Designing a minibinder against an HxlR family regulator

The target is a bacterial HxlR family transcriptional regulator.

Target sequence: MAMKKERKGDAYSARCPARLVLDQIGDKWTVLILGVLVKQPTRFNELKRRLQGVSQKMLGQTLKKLERNGLVTRQVFATVPVTVEYAITPLGRTLAGTVDALRQWAEQHIDEVTRAQERFDARP

Starting binder sequence: SSEKLKKEIEKIRERIDKEFPDKDPDLAKYKEELKNAKTIEEAKKAIRLLRAVAQMYGEEYEDVFDKFLEEVEAL

A model of the two together, with the target as the first chain:
């Protein structure tokens, strides 16, 4: 038996903390939010408008998780009206390119994936 | 009056505490600002800040805070 010291970030281990980050990465709203924020700090209402179909509650929950994981920051401005703005962190920037590659793959291959789904569903 | 404002603020703070059990640092900050408000305008400012943060928890909270603003305005 080889009791190798567990490497940090062994995602194949059931107890690996890195799986929590993978769960975050697998969330479509995370992918889209980071894609917007990597370009510029963005207000909550603008994120909601750009992420068509996201509920306000789902957007808020996703942003809270991103903030808790150190990927974004939140700032409230006492403007008229009051504004809430999110910005990507340096840690979030290291992730943004990776998740953008997932978005690009999905956009580039959705027609092929759809055709595969149709073939599967057409089987007796 | 000052007494009417203090009573209304406490009612609003109690309702907020029931609605938002989560420990959001901005909500906590602005609840304290509301507690310390001495004028209707100070109270309204705090409520607007609370509203802006609360919107992240759901659209239904916009109406809740708009009603709080109306209640304070009526004083």
């Amino acid at each position: 038996m080889a009791m190798k010291k567990e490497r940090k970030g062994d995602a194949y281990s059931a107890r690996c903390p890195a799986r929590l980050v993978l769960d975050q990465i697998g969330d479509k709203w995370t992918v889209l939010i980071l894609g917007v924020l990597v370009k510029q700090p963005t207000r909550f209402n603008e994120l909601k408008r750009r992420l068509q179909g996201v509920s306000q509650k789902m957007l808020g929950q996703t942003l809270k998780k991103l903030e808790r994981n150190g990927l974004v920051t939140r700032q409230v401005f006492a403007t008229v009206p009051v504004t809430v703005e999110y910005a990507i962190t340096p840690l979030g920037r290291t992730l943004a390119g990776t998740v953008d590659a997932l978005r690009q793959w999905a956009e580039q291959h959705i027609d092929e994936v759809t055709r595969a789904q149709e073939r599967f569903d057409a089987r007796p | 009056s000052s007494e009417k404002l203090k009573k209304e603020i406490e009612k609003i703070r109690e309702r907020i505490d029931k609605e938002f059990p989560d420990k959001d640092p901005d909500l906590a900050k602005y609840k304290e600002e509301l507690k310390n408000a001495k004028t209707i305008e100070e109270a309204k400012k705090a409520i607007r800040l609370l509203r802006a943060v609360a919107q992240m928890y759901g659209e239904e909270y916009e109406d809740v805070f708009d009603k709080f603003l109306e209640e304070v305005e009526a004083l």

All structures and binding changes described here are computed predictions, not laboratory measurements.

In the first step, the binder carrying V53Q shows a large loss of predicted affinity relative to the starting design, which remains the running best. Val53, in the binder's third helix, only grazes target Arg74 and Val76, yet with glutamine there the complex cannot be modelled reliably. A longer, polar side chain may be hard to accommodate beside the nonpolar Val76.

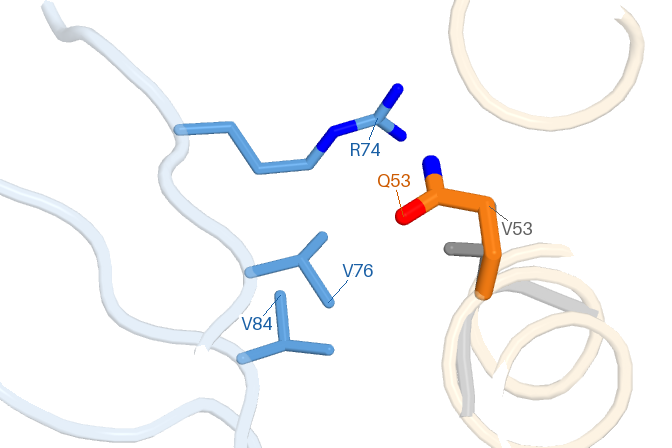
V53Q, overlaid on the earlier pose, with the old side chain gray, the new one orange and target Arg74, Val76 and Val84 blue. In every panel, a dashed line is a polar contact in that particular model; some don't hold up in repeat predictions, and the text doesn't count them.

The mutation Y30W severely impairs predicted binding. Tyr30, in the binder's second helix, rests against target Val76, whereas the tryptophan variant finds no dependable placement. The larger ring probably fits this contact poorly.

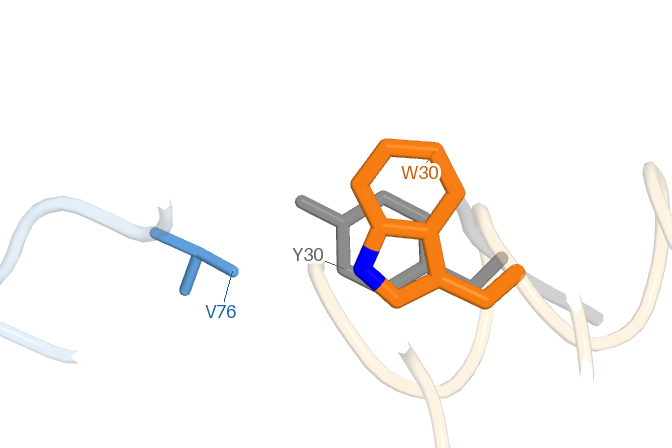
Y30W beside target Val76.

I47L seems to help modelled binding, and the variant becomes the running best. Neither isoleucine nor leucine at this third-helix position keeps a contact with the target, so the contacts do not explain the gain.

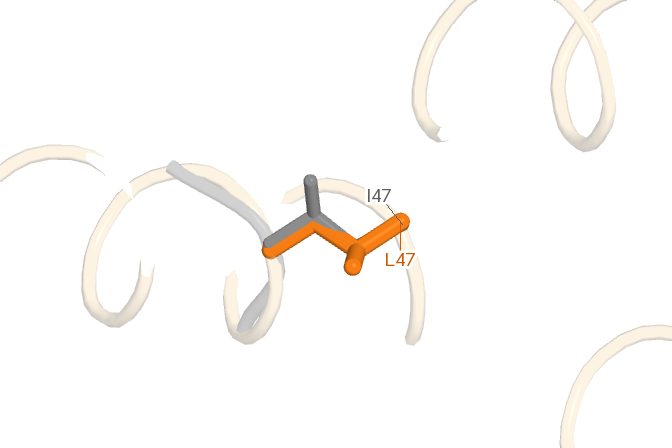
I47L, with no target residue near enough to draw.

In the modelled complex, the Q55K variant binds less favorably than the running best. Gln55, in the binder's third helix, lies against target Phe44 and makes a backbone hydrogen bond with target Gln56. Lysine keeps both, adding packing against Gln56 and a hydrogen bond to target Asn45. Elsewhere, however, binder Asp22 loses its salt bridge to target Lys64, and binder Glu62 its hydrogen bond to Gln56. These losses may outweigh the local gains.

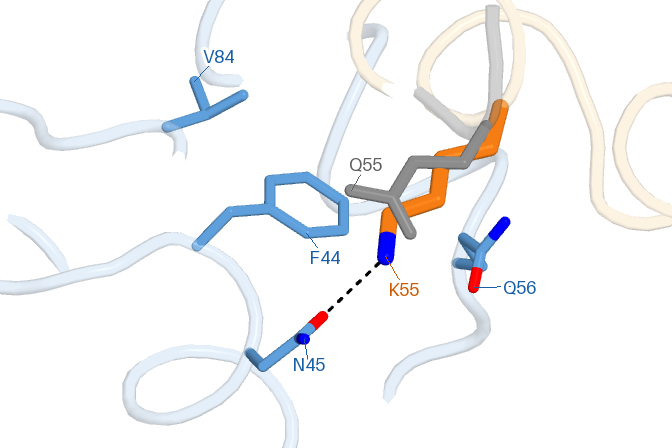
Q55K among target Phe44, Asn45, Gln56 and Val84.

Compared with the running best, the binder carrying D24S and M56N shows a large drop in predicted affinity. The binder's loop residue Asp24 pairs with target Arg74, while Met56 in its third helix nestles against target Phe44, Arg74 and Tyr86. The variant has no convincing bound arrangement, which could reflect the lost charge, the lost nonpolar surface or both.

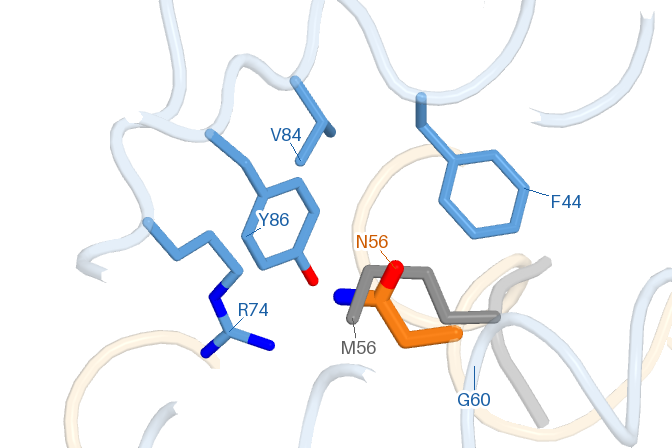
M56N, overlaid on the earlier pose, near target Phe44, Arg74 and Tyr86.

Combining D26P with G58S sharply weakens predicted binding. Binder Asp26, in the second helix, lies along target Arg74 and forms a salt bridge with it, while the loop residue Gly58 skims target Gln56 and Lys57. The variant cannot be placed with confidence. Proline removes a charge and may distort the helix, and serine may strain the loop, but their effects cannot be separated.

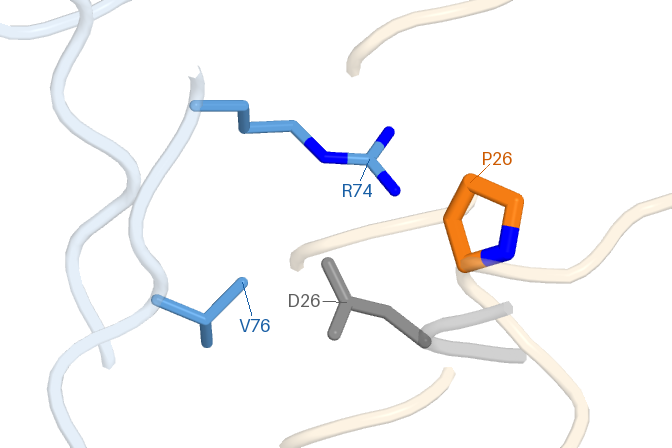
D26P, overlaid on the earlier pose, near target Arg74 and Val76.

Y30E appears to hurt modelled binding badly. The binder loses the ring that covers target Val76, and no reliable complex emerges. A carboxylate is presumably a poor partner for valine's methyl groups, even with target Arg74 nearby.

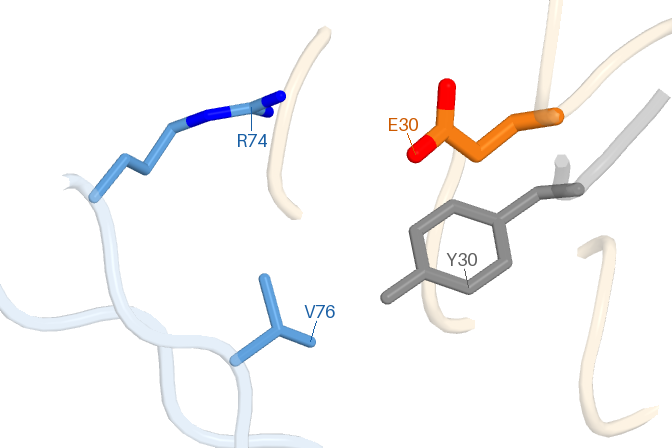
Y30E near target Arg74 and Val76.

The variant with D22E and L27I is predicted to bind more favorably than the running best, and both mutations are carried forward. In the binder's loop, the salt bridge from Asp22 to target Lys64 gives way to a glancing contact from Glu22. Position 27, in the second helix, has no lasting target contact before or after. The contacts do not account for the improvement, and neither mutation can be credited alone.

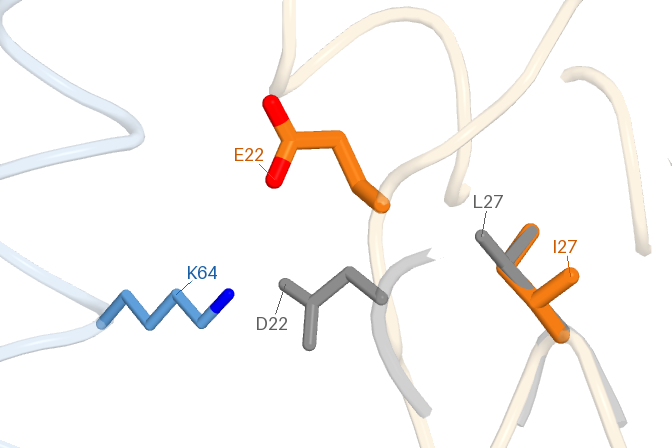
D22E and L27I, with target Lys64.

The binder carrying P25Y and Y30F shows about the same predicted affinity as the running best and is not kept. In its second helix, Tyr25 gives up proline's faint contact with target Arg74, while Phe30 still covers target Val76. Binder Tyr57 also gains packing and a hydrogen bond with target Lys64. The hydroxyl of Tyr30 thus looks dispensable, although the other changes could mask a cost.

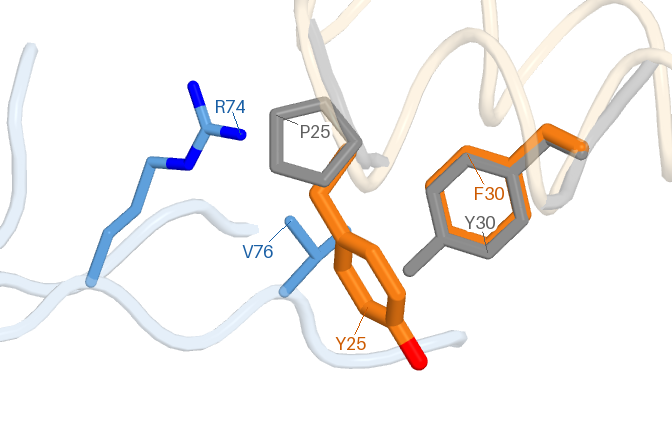
Y30F and P25Y, with target Arg74 and Val76.

L49M leaves predicted binding essentially unmoved, so leucine stays. Either side chain reaches from the third helix to Ala78 and Val82 in a target loop, suggesting that this nonpolar patch accepts more than one shape. New packing between binder Val53 and target Val76 brings no evident benefit.

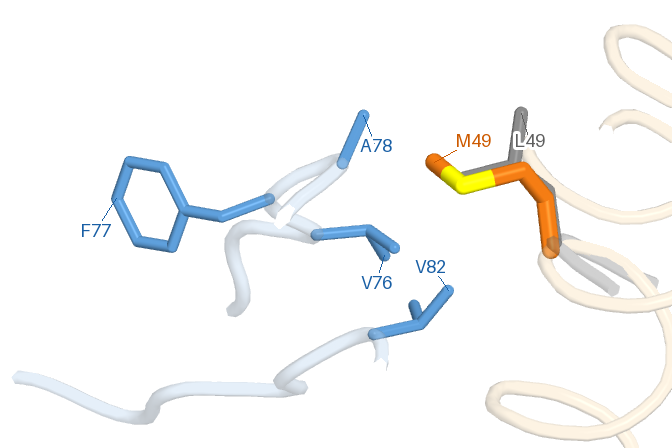
L49M beside target Val76, Phe77, Ala78 and Val82.

V53I seems not to matter for modelled binding and is not retained. Isoleucine presses against target Arg74, which valine only brushes, and binder Tyr57 meets target Lys64, but binder Met56 loses its own contact with Arg74. These changes may cancel. Set beside V53Q, the result suggests that position 53 tolerates extra nonpolar bulk better than a polar amide.

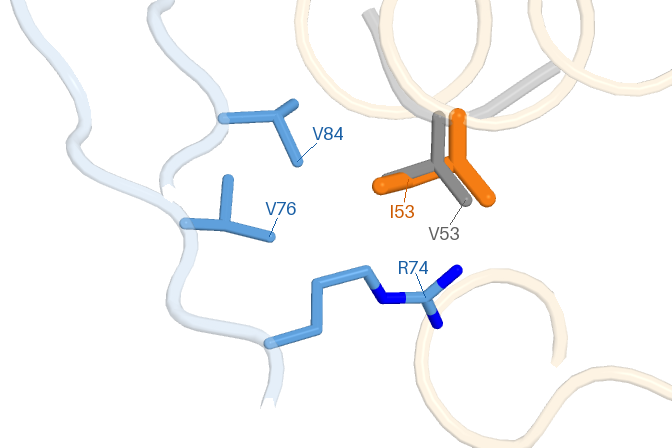
V53I near target Arg74, Val76 and Val84.

In the predictions, the variant with D24W and Q55S binds far less favorably than the running best. The mutations replace the binder's Asp24, which pairs with target Arg74, and its Gln55, which makes the backbone hydrogen bond with target Gln56. No trustworthy pose results. Since a backbone bond need not depend on the side chain, the missing salt bridge is a plausible cause, though it is not isolated.

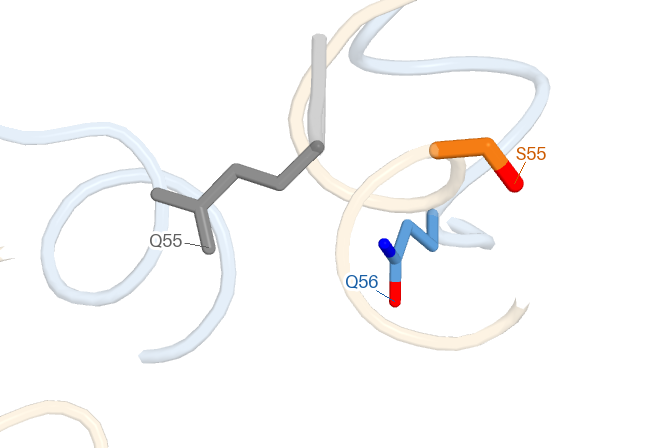
Q55S beside target Gln56.

Relative to the running best, the binder carrying R48E and M56H loses predicted affinity. In its third helix, position 48 stays at the fringe of target Val82. His56 keeps methionine's contacts with target Phe44, Val84 and Tyr86 and adds a hydrogen bond to Tyr86, but no longer lies against Arg74. Binder Glu22 gains a salt bridge to target Lys64. The added bonds may fail to offset the charge reversal or the cost of burying a polar ring.

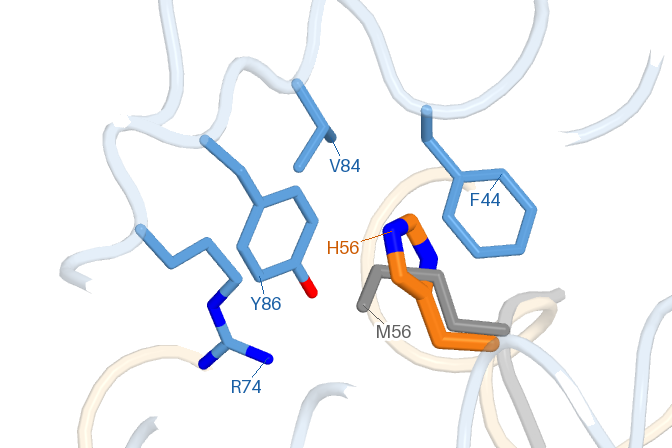
M56H among target Phe44, Arg74, Val84 and Tyr86.

Together, Y30M and G58S greatly impair predicted binding. Binder Met30 still reaches target Val76, while Ser58 loses glycine's light touch on target Gln56. Binder Glu22 and Tyr57 engage target Lys64, but Met56 parts from target Arg74 and Glu62 loses its hydrogen bond to Gln56. Methionine may be a poor substitute for a ring, or the loop may need glycine's flexibility.

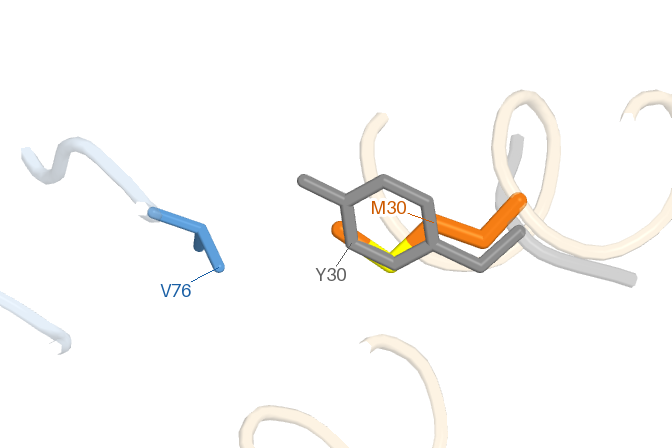
Y30M beside target Val76.

The pair D24Y and Y30H appears very damaging to modelled binding. It removes a binder charge facing target Arg74 and sets a smaller, more polar ring at the position facing target Val76. The binder's placement becomes uncertain, and either mutation could be responsible.

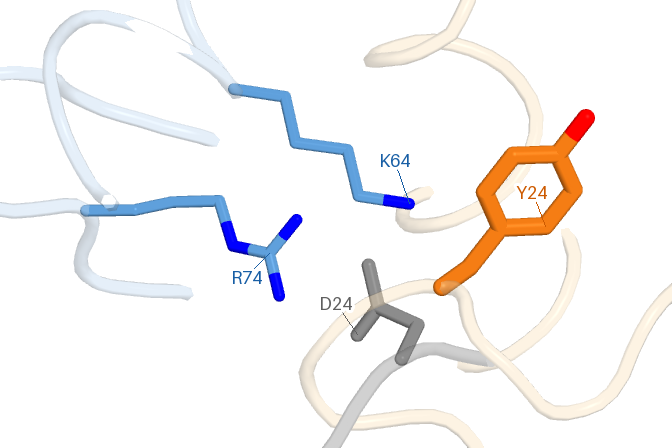
D24Y, overlaid on the earlier pose, near target Lys64 and Arg74.

In the modelled complex, the variant with E22D and E59T binds much less favorably than the running best. Binder Asp22 loses glutamate's marginal contact with target Lys64. Thr59, in the fourth helix, still touches target Gln56 but lacks the salt bridge to target Lys48. That lost charge pair is a likely contributor, although the shorter side chain at position 22 may also count.

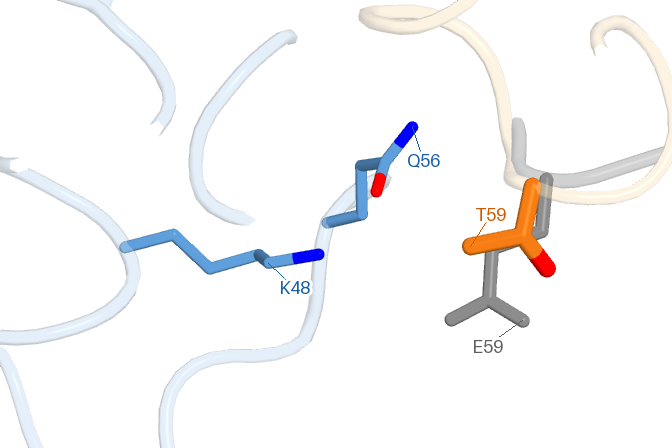
E59T near target Lys48 and Gln56.

The binder carrying M56T shows a gain in predicted affinity and becomes the running best. Of methionine's contacts with target Phe44, Arg74, Val84 and Tyr86, threonine keeps only Phe44. Meanwhile binder Glu22 forms a salt bridge with target Lys64, and binder Tyr57 settles against the same lysine. A compact side chain may let the binder seat better, but these Lys64 contacts also appear in poorer variants and cannot be the whole explanation.

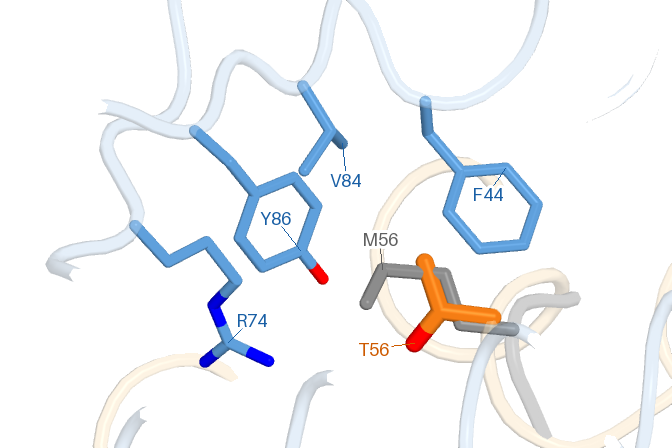
M56T with target Phe44, Arg74, Val84 and Tyr86.

The best design overall carries D22E, L27I, I47L and M56T. It is predicted to bind far better than the starting design, and its interface is modelled with confidence.

Final binder sequence: SSEKLKKEIEKIRERIDKEFPEKDPDIAKYKEELKNAKTIEEAKKALRLLRAVAQTYGEEYEDVFDKFLEEVEAL

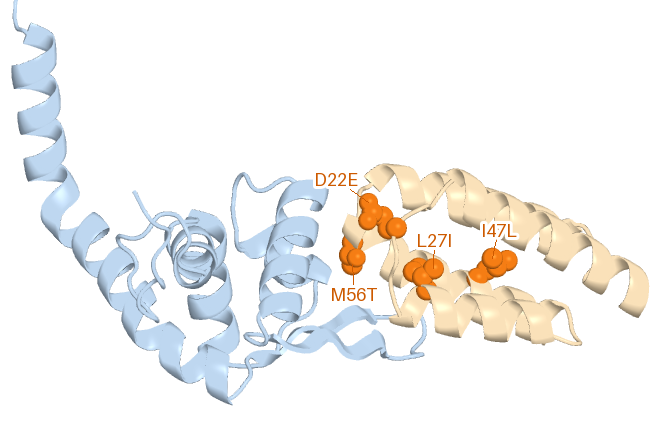
The final complex, with the target pale blue, the binder pale orange and the side chains that differ from the start as orange spheres.

The predictions favor a binder that combines acidic side chains with well-fitted nonpolar contacts. Binder Asp24 and Asp26 pair with target Arg74, Glu22 with target Lys64, and Glu59 with target Lys48. Binder Gln55 and Glu62 hydrogen-bond to target Gln56, and Tyr57 leans on Lys64. Target Val76 is best matched by tyrosine, or probably phenylalanine, at binder position 30. The target's Ala78 and Val82 accept leucine or methionine at position 49, with binder Ala52 alongside. Position 53 suits valine or isoleucine, and at position 56, against target Phe44, threonine is preferred to methionine. Leucine is favored at position 47 despite making no steady contact.

The predictions disfavor tryptophan or glutamate at binder position 30, glutamine at 53 and lysine at 55. They also argue against removing the acids at 24, 26 and 59 or replacing Gly58, although that evidence comes only from paired mutations.